# Fitting a helical minibinder to an acidic sheet on N-acetylglutamate synthase

How does a helix grip a surface that is mostly comfortable in water? This site on bacterial N-acetylglutamate synthase combines β-strands rich in acidic and polar side chains, a few hydrophobic patches, and loops full of glycine and serine. Any polar group that a binder covers loses its water and needs a new partner.

The target sequence: MDGKRMNVPITGSSGQSNADTVFHFHQEGSTVTAHYAGGTVVHGYLVGLLHGDQLEFRYAQLDTNGKLYGGHSVCELEMTSSGRIRMYEHFEWDSQEGSGTNVFEELPAESADEA

The starting design, a 94-residue minibinder: NRGRERRLIRRVIRLLRRMLRFLRRLLRQVAPEQQQNVRIIIFLAQSSIARAQNGLLTGAQLERRYQLSQKSIRETVRQDRRYRRRMRRNGGQQ

Modelled complex:
Amino acid sequence: MDGKRMNVPITGSSGQSNADTVFHFHQEGSTVTAHYAGGTVVHGYLVGLLHGDQLEFRYAQLDTNGKLYGGHSVCELEMTSSGRIRMYEHFEWDSQEGSGTNVFEELPAESADEA
Amino acid sequence: NRGRERRLIRRVIRLLRRMLRFLRRLLRQVAPEQQQNVRIIIFLAQSSIARAQNGLLTGAQLERRYQLSQKSIRETVRQDRRYRRRMRRNGGQQ
Repeated sequence: MDGKRMNVPITGSSGQSNADTVFHFHQEGSTVTAHYAGGTVVHGYLVGLLHGDQLEFRYAQLDTNGKLYGGHSVCELEMTSSGRIRMYEHFEWDSQEGSGTNVFEELPAESADEA
Repeated sequence: NRGRERRLIRRVIRLLRRMLRFLRRLLRQVAPEQQQNVRIIIFLAQSSIARAQNGLLTGAQLERRYQLSQKSIRETVRQDRRYRRRMRRNGGQQ
């Protein structure tokens, strides 16, 4: 997952992330981190462990109203026919009631010409 | 053992197919606000069966996907009941 960007084109019930929310993933060994923003999410961070095709993580985020949220997720990863990652995230909020399943899709790599 | 692995995969696929029949009925029953969760669980179950049939998942991985999907279904039903109750209170003729 290192260096990959993903968004959330399909948001389950109670989800805050959407296609405008871009996750910037970093990975070292089994350790995965990301920061994210977009849509109603101003700042988001996650930390987790990847084993095989399963990612588990905890997250914290602030919305556009400055409200703090947190939760945990278990994800199943798969490779699409285009060679990009799709991820099914089963999330549960810790800060409130609610759970759901989001679908993440890998975005194209950013162009080096953008310098 | 490969024979044991194949038997586990077949068993979990049968469980997933039964779950899919239930999900299709559930999709027609839940409020619109909960339908997206049900559709996503359906997609995941269908993908999991196909990947297992193509040798892309172990029996343990497939079983874990089934267990997580069952948990997601229970939460969706719970959320649907809470949502419907709130709408009856808030959706009165105001």

All structures and outcomes here are computed predictions, with no experimental measurements behind them. The binder meets the target with its second and third helices. Each mutant is built on the current lead, the best design so far, and compared with it.

## R51E and R64K

The mutant combining R51E and R64K scores far below the starting design. In that design, binder Arg51 forms a salt bridge with target Glu78, and binder Arg64 rests against target Gln54. The mutant has no reliable bound structure. Placing a glutamate near Glu78 plausibly turns attraction into repulsion, but the effects of the two swaps cannot be separated.

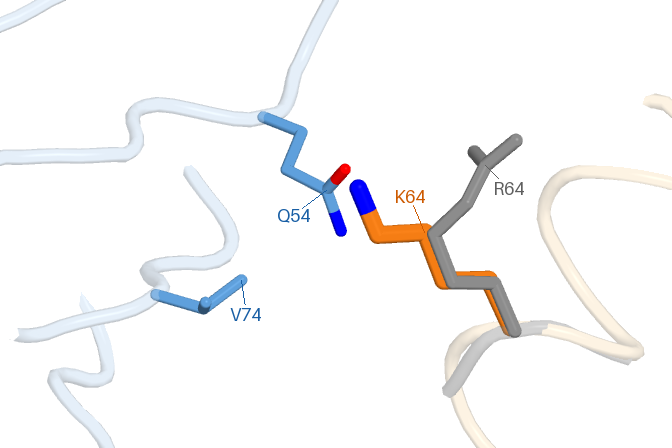
R64K laid onto the earlier design's pose, with the old side chain in gray, the new one in orange, and target Gln54 and Val74 in blue. Each close-up shows one of several predicted models, with close polar atoms joined by dashes; the text counts only contacts that most of the models share.

## I40Q

I40Q underperforms in silico. On binder helix 2, Ile40 nestles against target Ile10 and Thr101, whereas the glutamine mutant cannot be placed with confidence. A polar amide is probably a poor substitute for hydrocarbon on this patch.

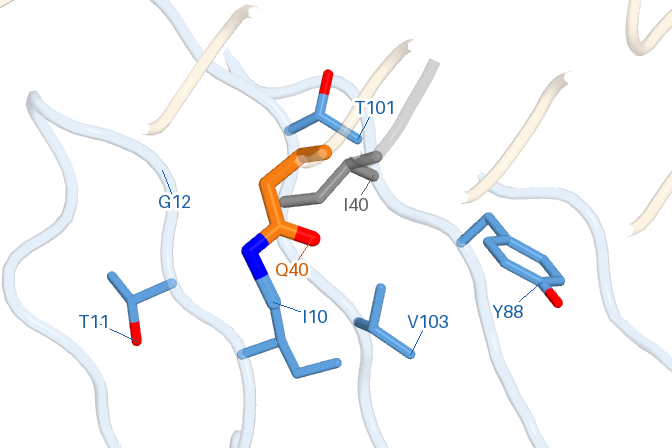
I40Q among target Ile10, Thr11, Gly12, Tyr88, Thr101 and Val103.

## I41L

With I41L, predicted affinity increases greatly, and this mutant becomes the current lead. Binder Ile41, on helix 2, has no consistent target contact, and leucine only grazes target His90 and Thr101. Elsewhere, binder Gln79 gains a hydrogen bond to target Ser99, while binder Gln61 loses one to target Asp53.

These contacts hardly explain so large a gain. Leucine branches farther from the backbone than isoleucine and generally suits helices better, so it may steady this stretch of the binder.

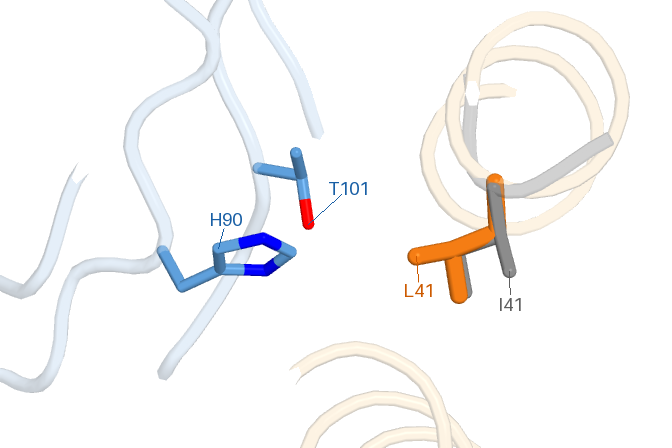
I41L beside target His90 and Thr101.

## R65M

R65M is strongly disfavored by the calculation. In the current lead, Arg65 on binder helix 3 forms salt bridges with target Asp53 and Glu78, lies against Glu76 and donates a hydrogen bond to the Leu77 backbone. Methionine keeps much of the length but lacks the charge and donors, which may be why no dependable binding mode emerges.

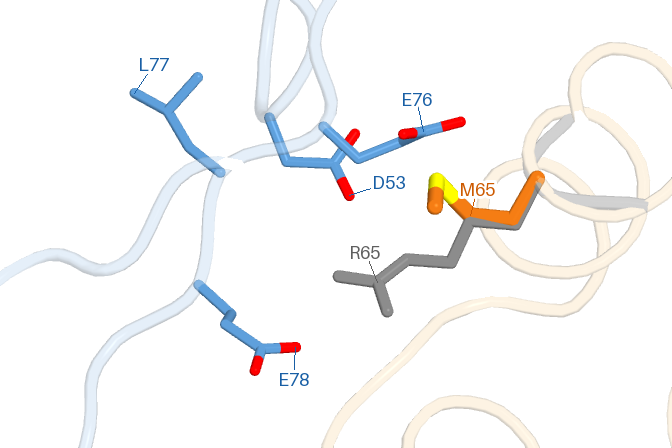
R65M overlaid on the earlier pose, with target Asp53, Glu76, Leu77 and Glu78.

## R64L

The R64L mutant is far inferior by the score. Binder Arg64, also on helix 3, both leans on target Gln54 and hydrogen-bonds to it. Leucine cannot make that bond, a possible reason for the drop, and the binder's placement becomes uncertain.

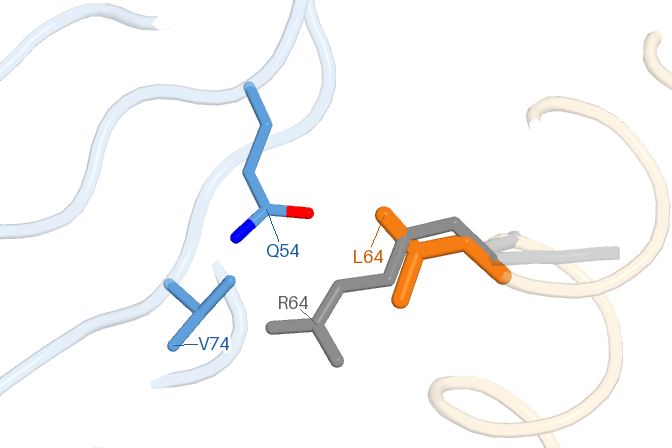
R64L near target Gln54 and Val74.

## R64Q

R64Q scores below the current lead. Glutamine only brushes target Gln54, without arginine's hydrogen bond. Among other changes, binder Gln34 gains a bond to target Ser13, while binder Arg65 loses its salt bridge to target Glu78. The penalty is milder than with leucine, suggesting that both polarity and reach matter here.

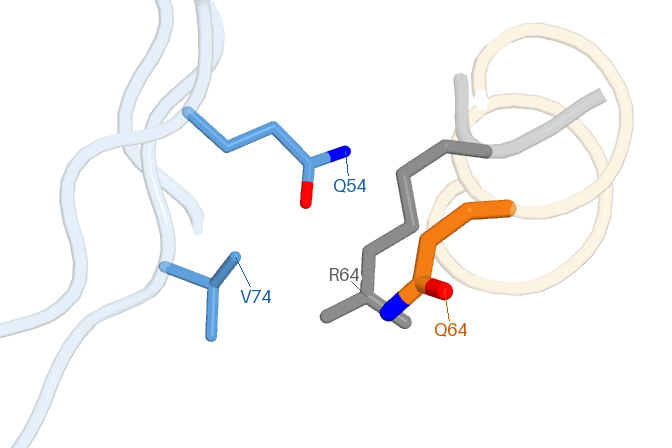
R64Q near target Gln54 and Val74.

## R65L

Predicted affinity decreases sharply with R65L. Leucine offers nothing to replace arginine's salt bridges with target Asp53 and Glu78, and the modelled complex is unreliable. Taken with the methionine result, this suggests that hydrophobic bulk cannot stand in for charge and hydrogen bonding at this acidic cluster.

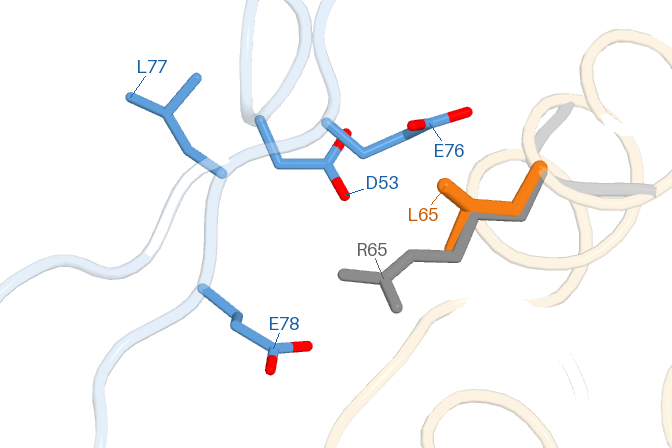
R65L overlaid on the earlier pose, with target Asp53, Glu76, Leu77 and Glu78.

## E33P

E33P scores about level with the current lead and is not carried forward. Binder Glu33 hydrogen-bonds to target Ser13 through its own backbone, and proline preserves that link, although binder Asn37 loses a bond to the same serine. Proline is often tolerated near the start of a helix, which may apply here in helix 2.

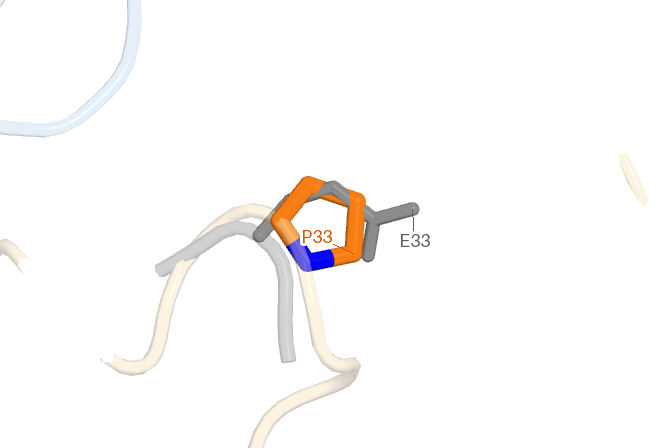
E33P, with no target residue close enough to be drawn.

## N37L and L44M

Together, N37L and L44M underperform by a wide margin in silico. On binder helix 2, Asn37 hydrogen-bonds to the target's Ser13 side chain and to the backbones of Ser13 and Thr101, while binder Leu44 sits against target Tyr88. The double mutant yields no trustworthy arrangement, and this result alone cannot assign blame.

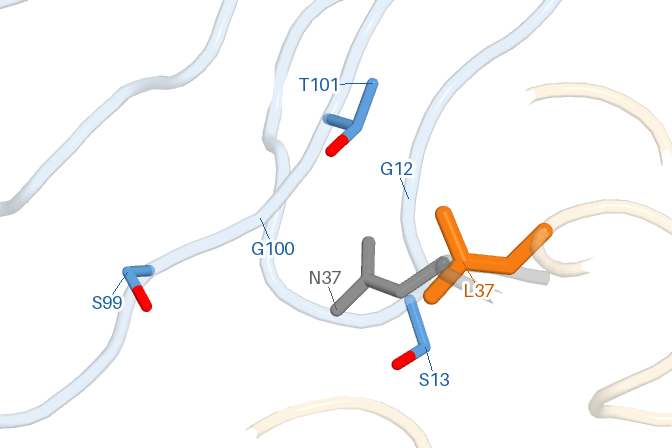
N37L from the double mutant, with target Gly12, Ser13, Ser99, Gly100 and Thr101.

## N37L alone

By itself, N37L also scores far below the current lead, and the binder again lacks a well-defined position. Leucine is close to asparagine in size, so the missing amide hydrogen bonds are the likely cause. This swap suffices for a large loss, leaving the effect of L44M unknown.

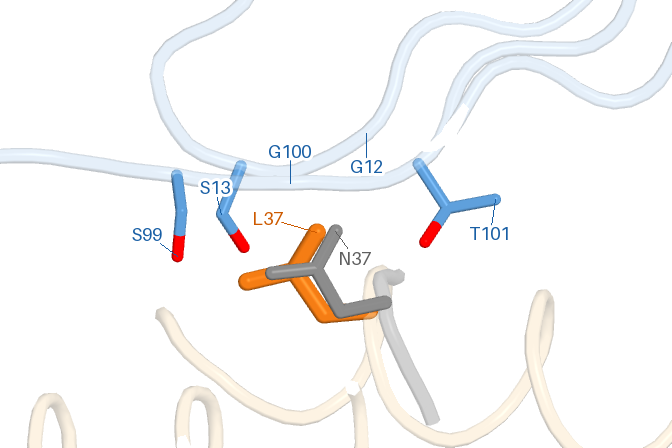
N37L overlaid on the earlier pose, with target Gly12, Ser13, Ser99, Gly100 and Thr101.

## E33I and Q34K

The pairing of E33I and Q34K is heavily disfavored by the calculation. Before the swaps, binder Glu33 makes its backbone bond to target Ser13, and binder Gln34 only skims that serine. Afterward, no convincing complex is predicted. Such light contacts explain neither the size of the loss nor which swap causes it.

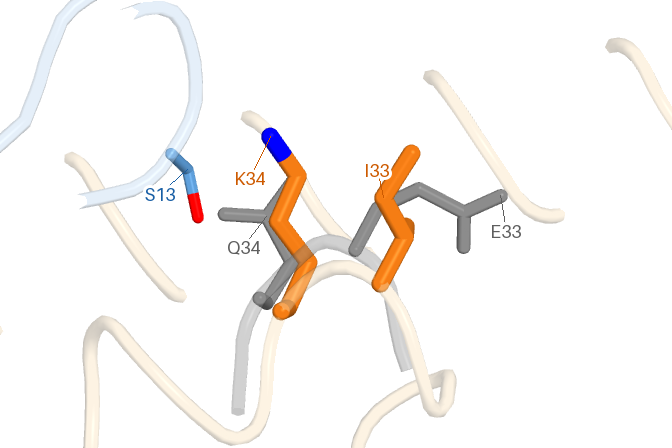
E33I and Q34K overlaid on the earlier pose, beside target Ser13.

## L41V

L41V is far inferior by the score. Valine loses leucine's light touch on target His90 and Thr101. Some contacts appear elsewhere, but binder Asn37 loses its bond to the target Thr101 backbone, and binder Arg64 its bond to target Gln54. Valine and isoleucine both branch at the β-carbon and both fare much worse than leucine, supporting the idea that this shape is unwelcome here.

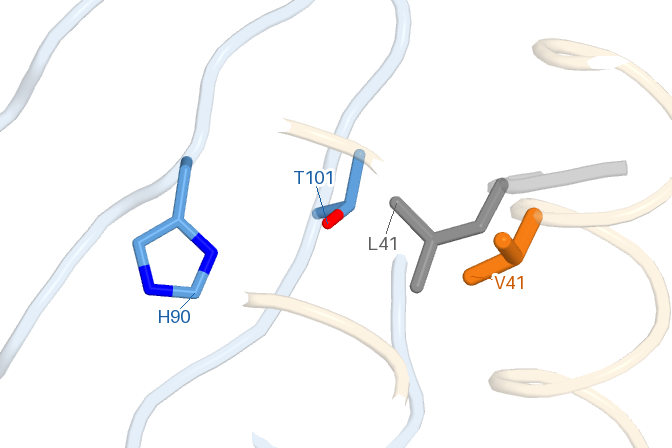
L41V beside target His90 and Thr101.

## S47K

With S47K, predicted affinity decreases. Ser47 on binder helix 2 hydrogen-bonds to target Glu78, whereas lysine lies against target Glu76 and the binder shifts. Binder Leu41 and Leu44 gain packing, but binder Glu33 and Asn37 lose their hydrogen bonds to target Ser13. Even on an acidic surface, an added positive charge seems not to pay if it displaces other contacts.

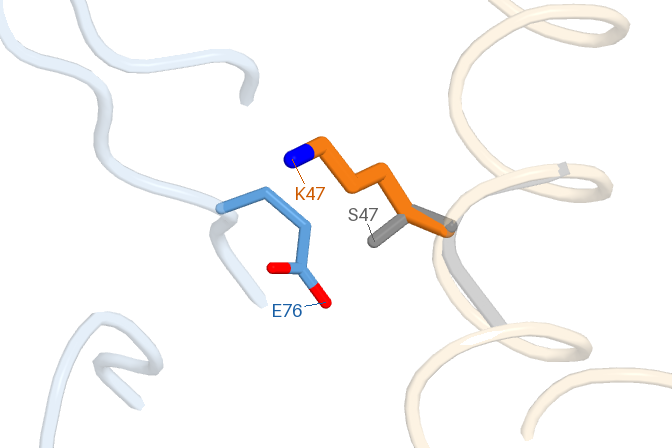
S47K near target Glu76, with the old binder laid onto the new pose.

## E33P and F43M

The mutant carrying E33P and F43M outperforms the current lead in silico, and both swaps are kept. On binder helix 2, Phe43 contacts target Tyr88, while the flexible methionine reaches both Tyr88 and Ile10. Binder Pro33 only lightly meets target Ser13. Binder Gln36 adds packing with target Thr11, and binder Asn37 adds packing with target Gly12 and a bond to Thr101.

Since E33P alone is neutral in the same background, F43M probably drives the gain, though the two could cooperate.

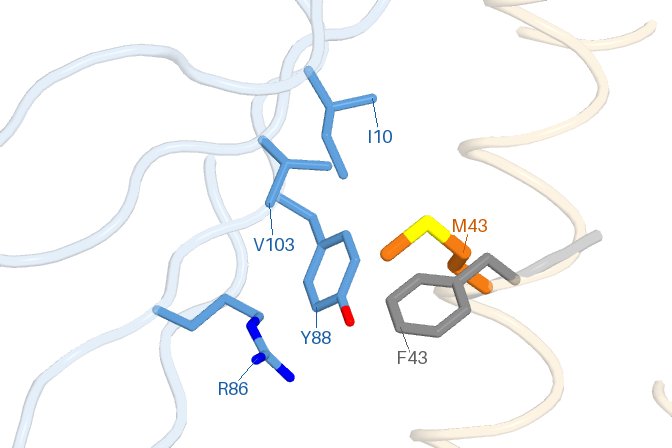
F43M among target Ile10, Arg86, Tyr88 and Val103.

## E75N

E75N is favored by the calculation and becomes the current lead. Glu75 on binder helix 3 makes only glancing contact with target Ser99, and asparagine sits just within reach of target Glu92 and Ser99. Farther away, binder Gln34 gains a hydrogen bond to target Ser13. With so little direct contact, the benefit may come from removing a negative charge near Glu92.

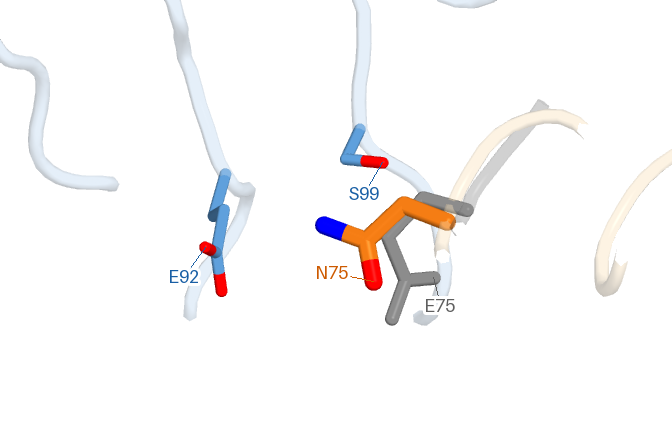
E75N near target Glu92 and Ser99.

## K71H

K71H leaves predicted affinity essentially unchanged, so lysine stays. The salt bridge from Lys71 on binder helix 3 to target Glu92 becomes a histidine hydrogen bond, and binder Asn75 gains packing and a bond with target Ser99. These polar contacts may offset the lost ion pair.

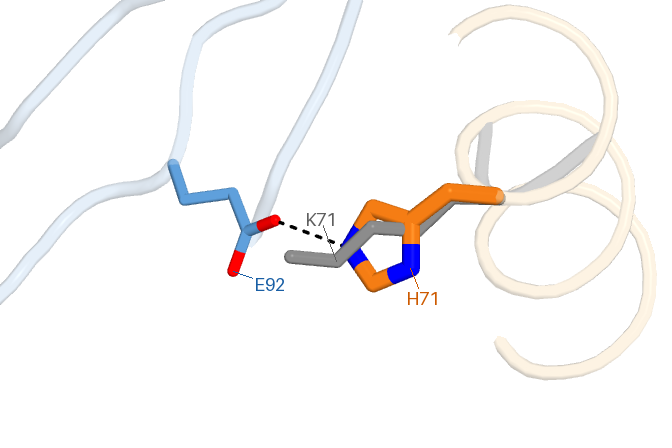
K71H beside target Glu92.

## M43S

M43S scores on a par with the current lead, which keeps its methionine. Serine trades packing against target Ile10 and Tyr88 for a hydrogen bond to Tyr88, and binder Gln34 loses its bond to target Ser13. Tyrosine offers both a ring and a hydroxyl, so it can apparently accept either kind of partner.

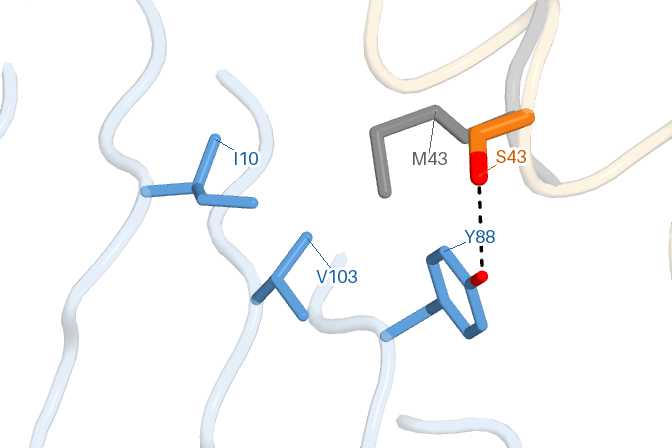
M43S among target Ile10, Tyr88 and Val103.

## N37L on the updated lead

In this background, N37L scores far below the current lead. Leucine still fits against target Gly12 and Gly100, but asparagine's hydrogen bonds to target Ser13 and Thr101 all disappear. Binder Gln34 and Gln36 also lose contacts with the target loop from Thr11 to Ser13. Filling the space is apparently not enough when the surrounding polar groups need partners.

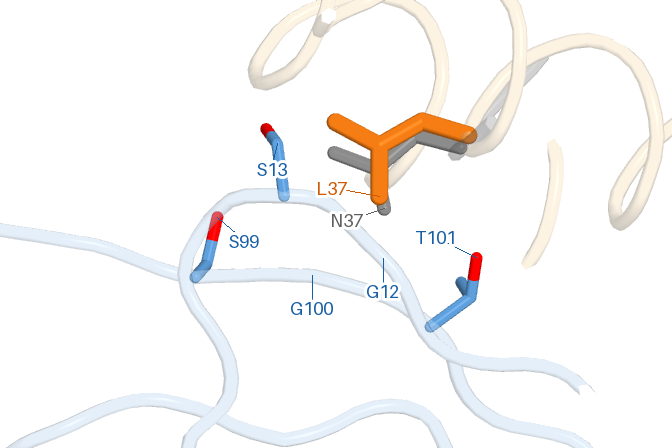
N37L among target Gly12, Ser13, Ser99, Gly100 and Thr101.

## The final design

The best design in the series carries E33P, I41L, F43M and E75N. It scores far above the start, and its interface is predicted with confidence.

Its sequence: NRGRERRLIRRVIRLLRRMLRFLRRLLRQVAPPQQQNVRILIMLAQSSIARAQNGLLTGAQLERRYQLSQKSIRNTVRQDRRYRRRMRRNGGQQ

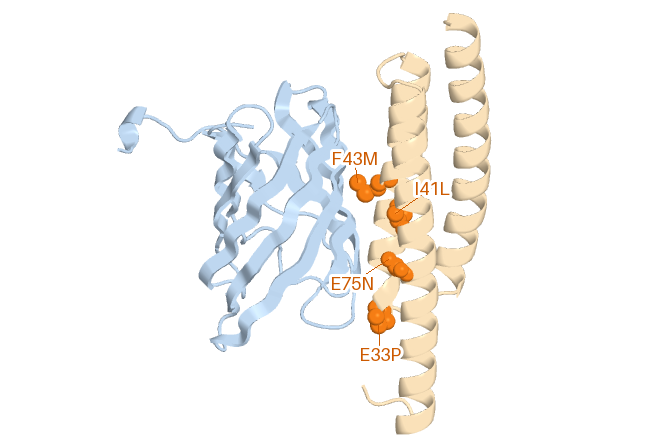
The whole final complex, with the target in pale blue, the binder in pale orange, and side chains that differ from the start as orange spheres.

## What this target wants from a binder

On binder helix 2, the predictions favor a compact hydrogen-bonding residue followed by hydrophobic packing. Asn37 ties target Ser13 to Thr101, Ile40 covers the patch around target Ile10 and Val103, and position 41 prefers leucine to β-branched residues. Binder position 43 accepts methionine or serine beside target Tyr88, while position 47 does better with serine than with lysine.

On binder helix 3, they favor long, positively charged donors: Arg65 for target Asp53 and Glu78, and arginine over leucine or glutamine at position 64. Near target Glu92, lysine and histidine serve about equally at binder position 71, and neutral asparagine is preferred to glutamate at 75.

The calculations argue against hydrophobic replacements for binder Asn37, Arg64 or Arg65, a polar amide at position 40, and probably acidic side chains facing the target's carboxylates. They favor a binder that covers the small hydrophobic patches while giving the polar groups around them a partner.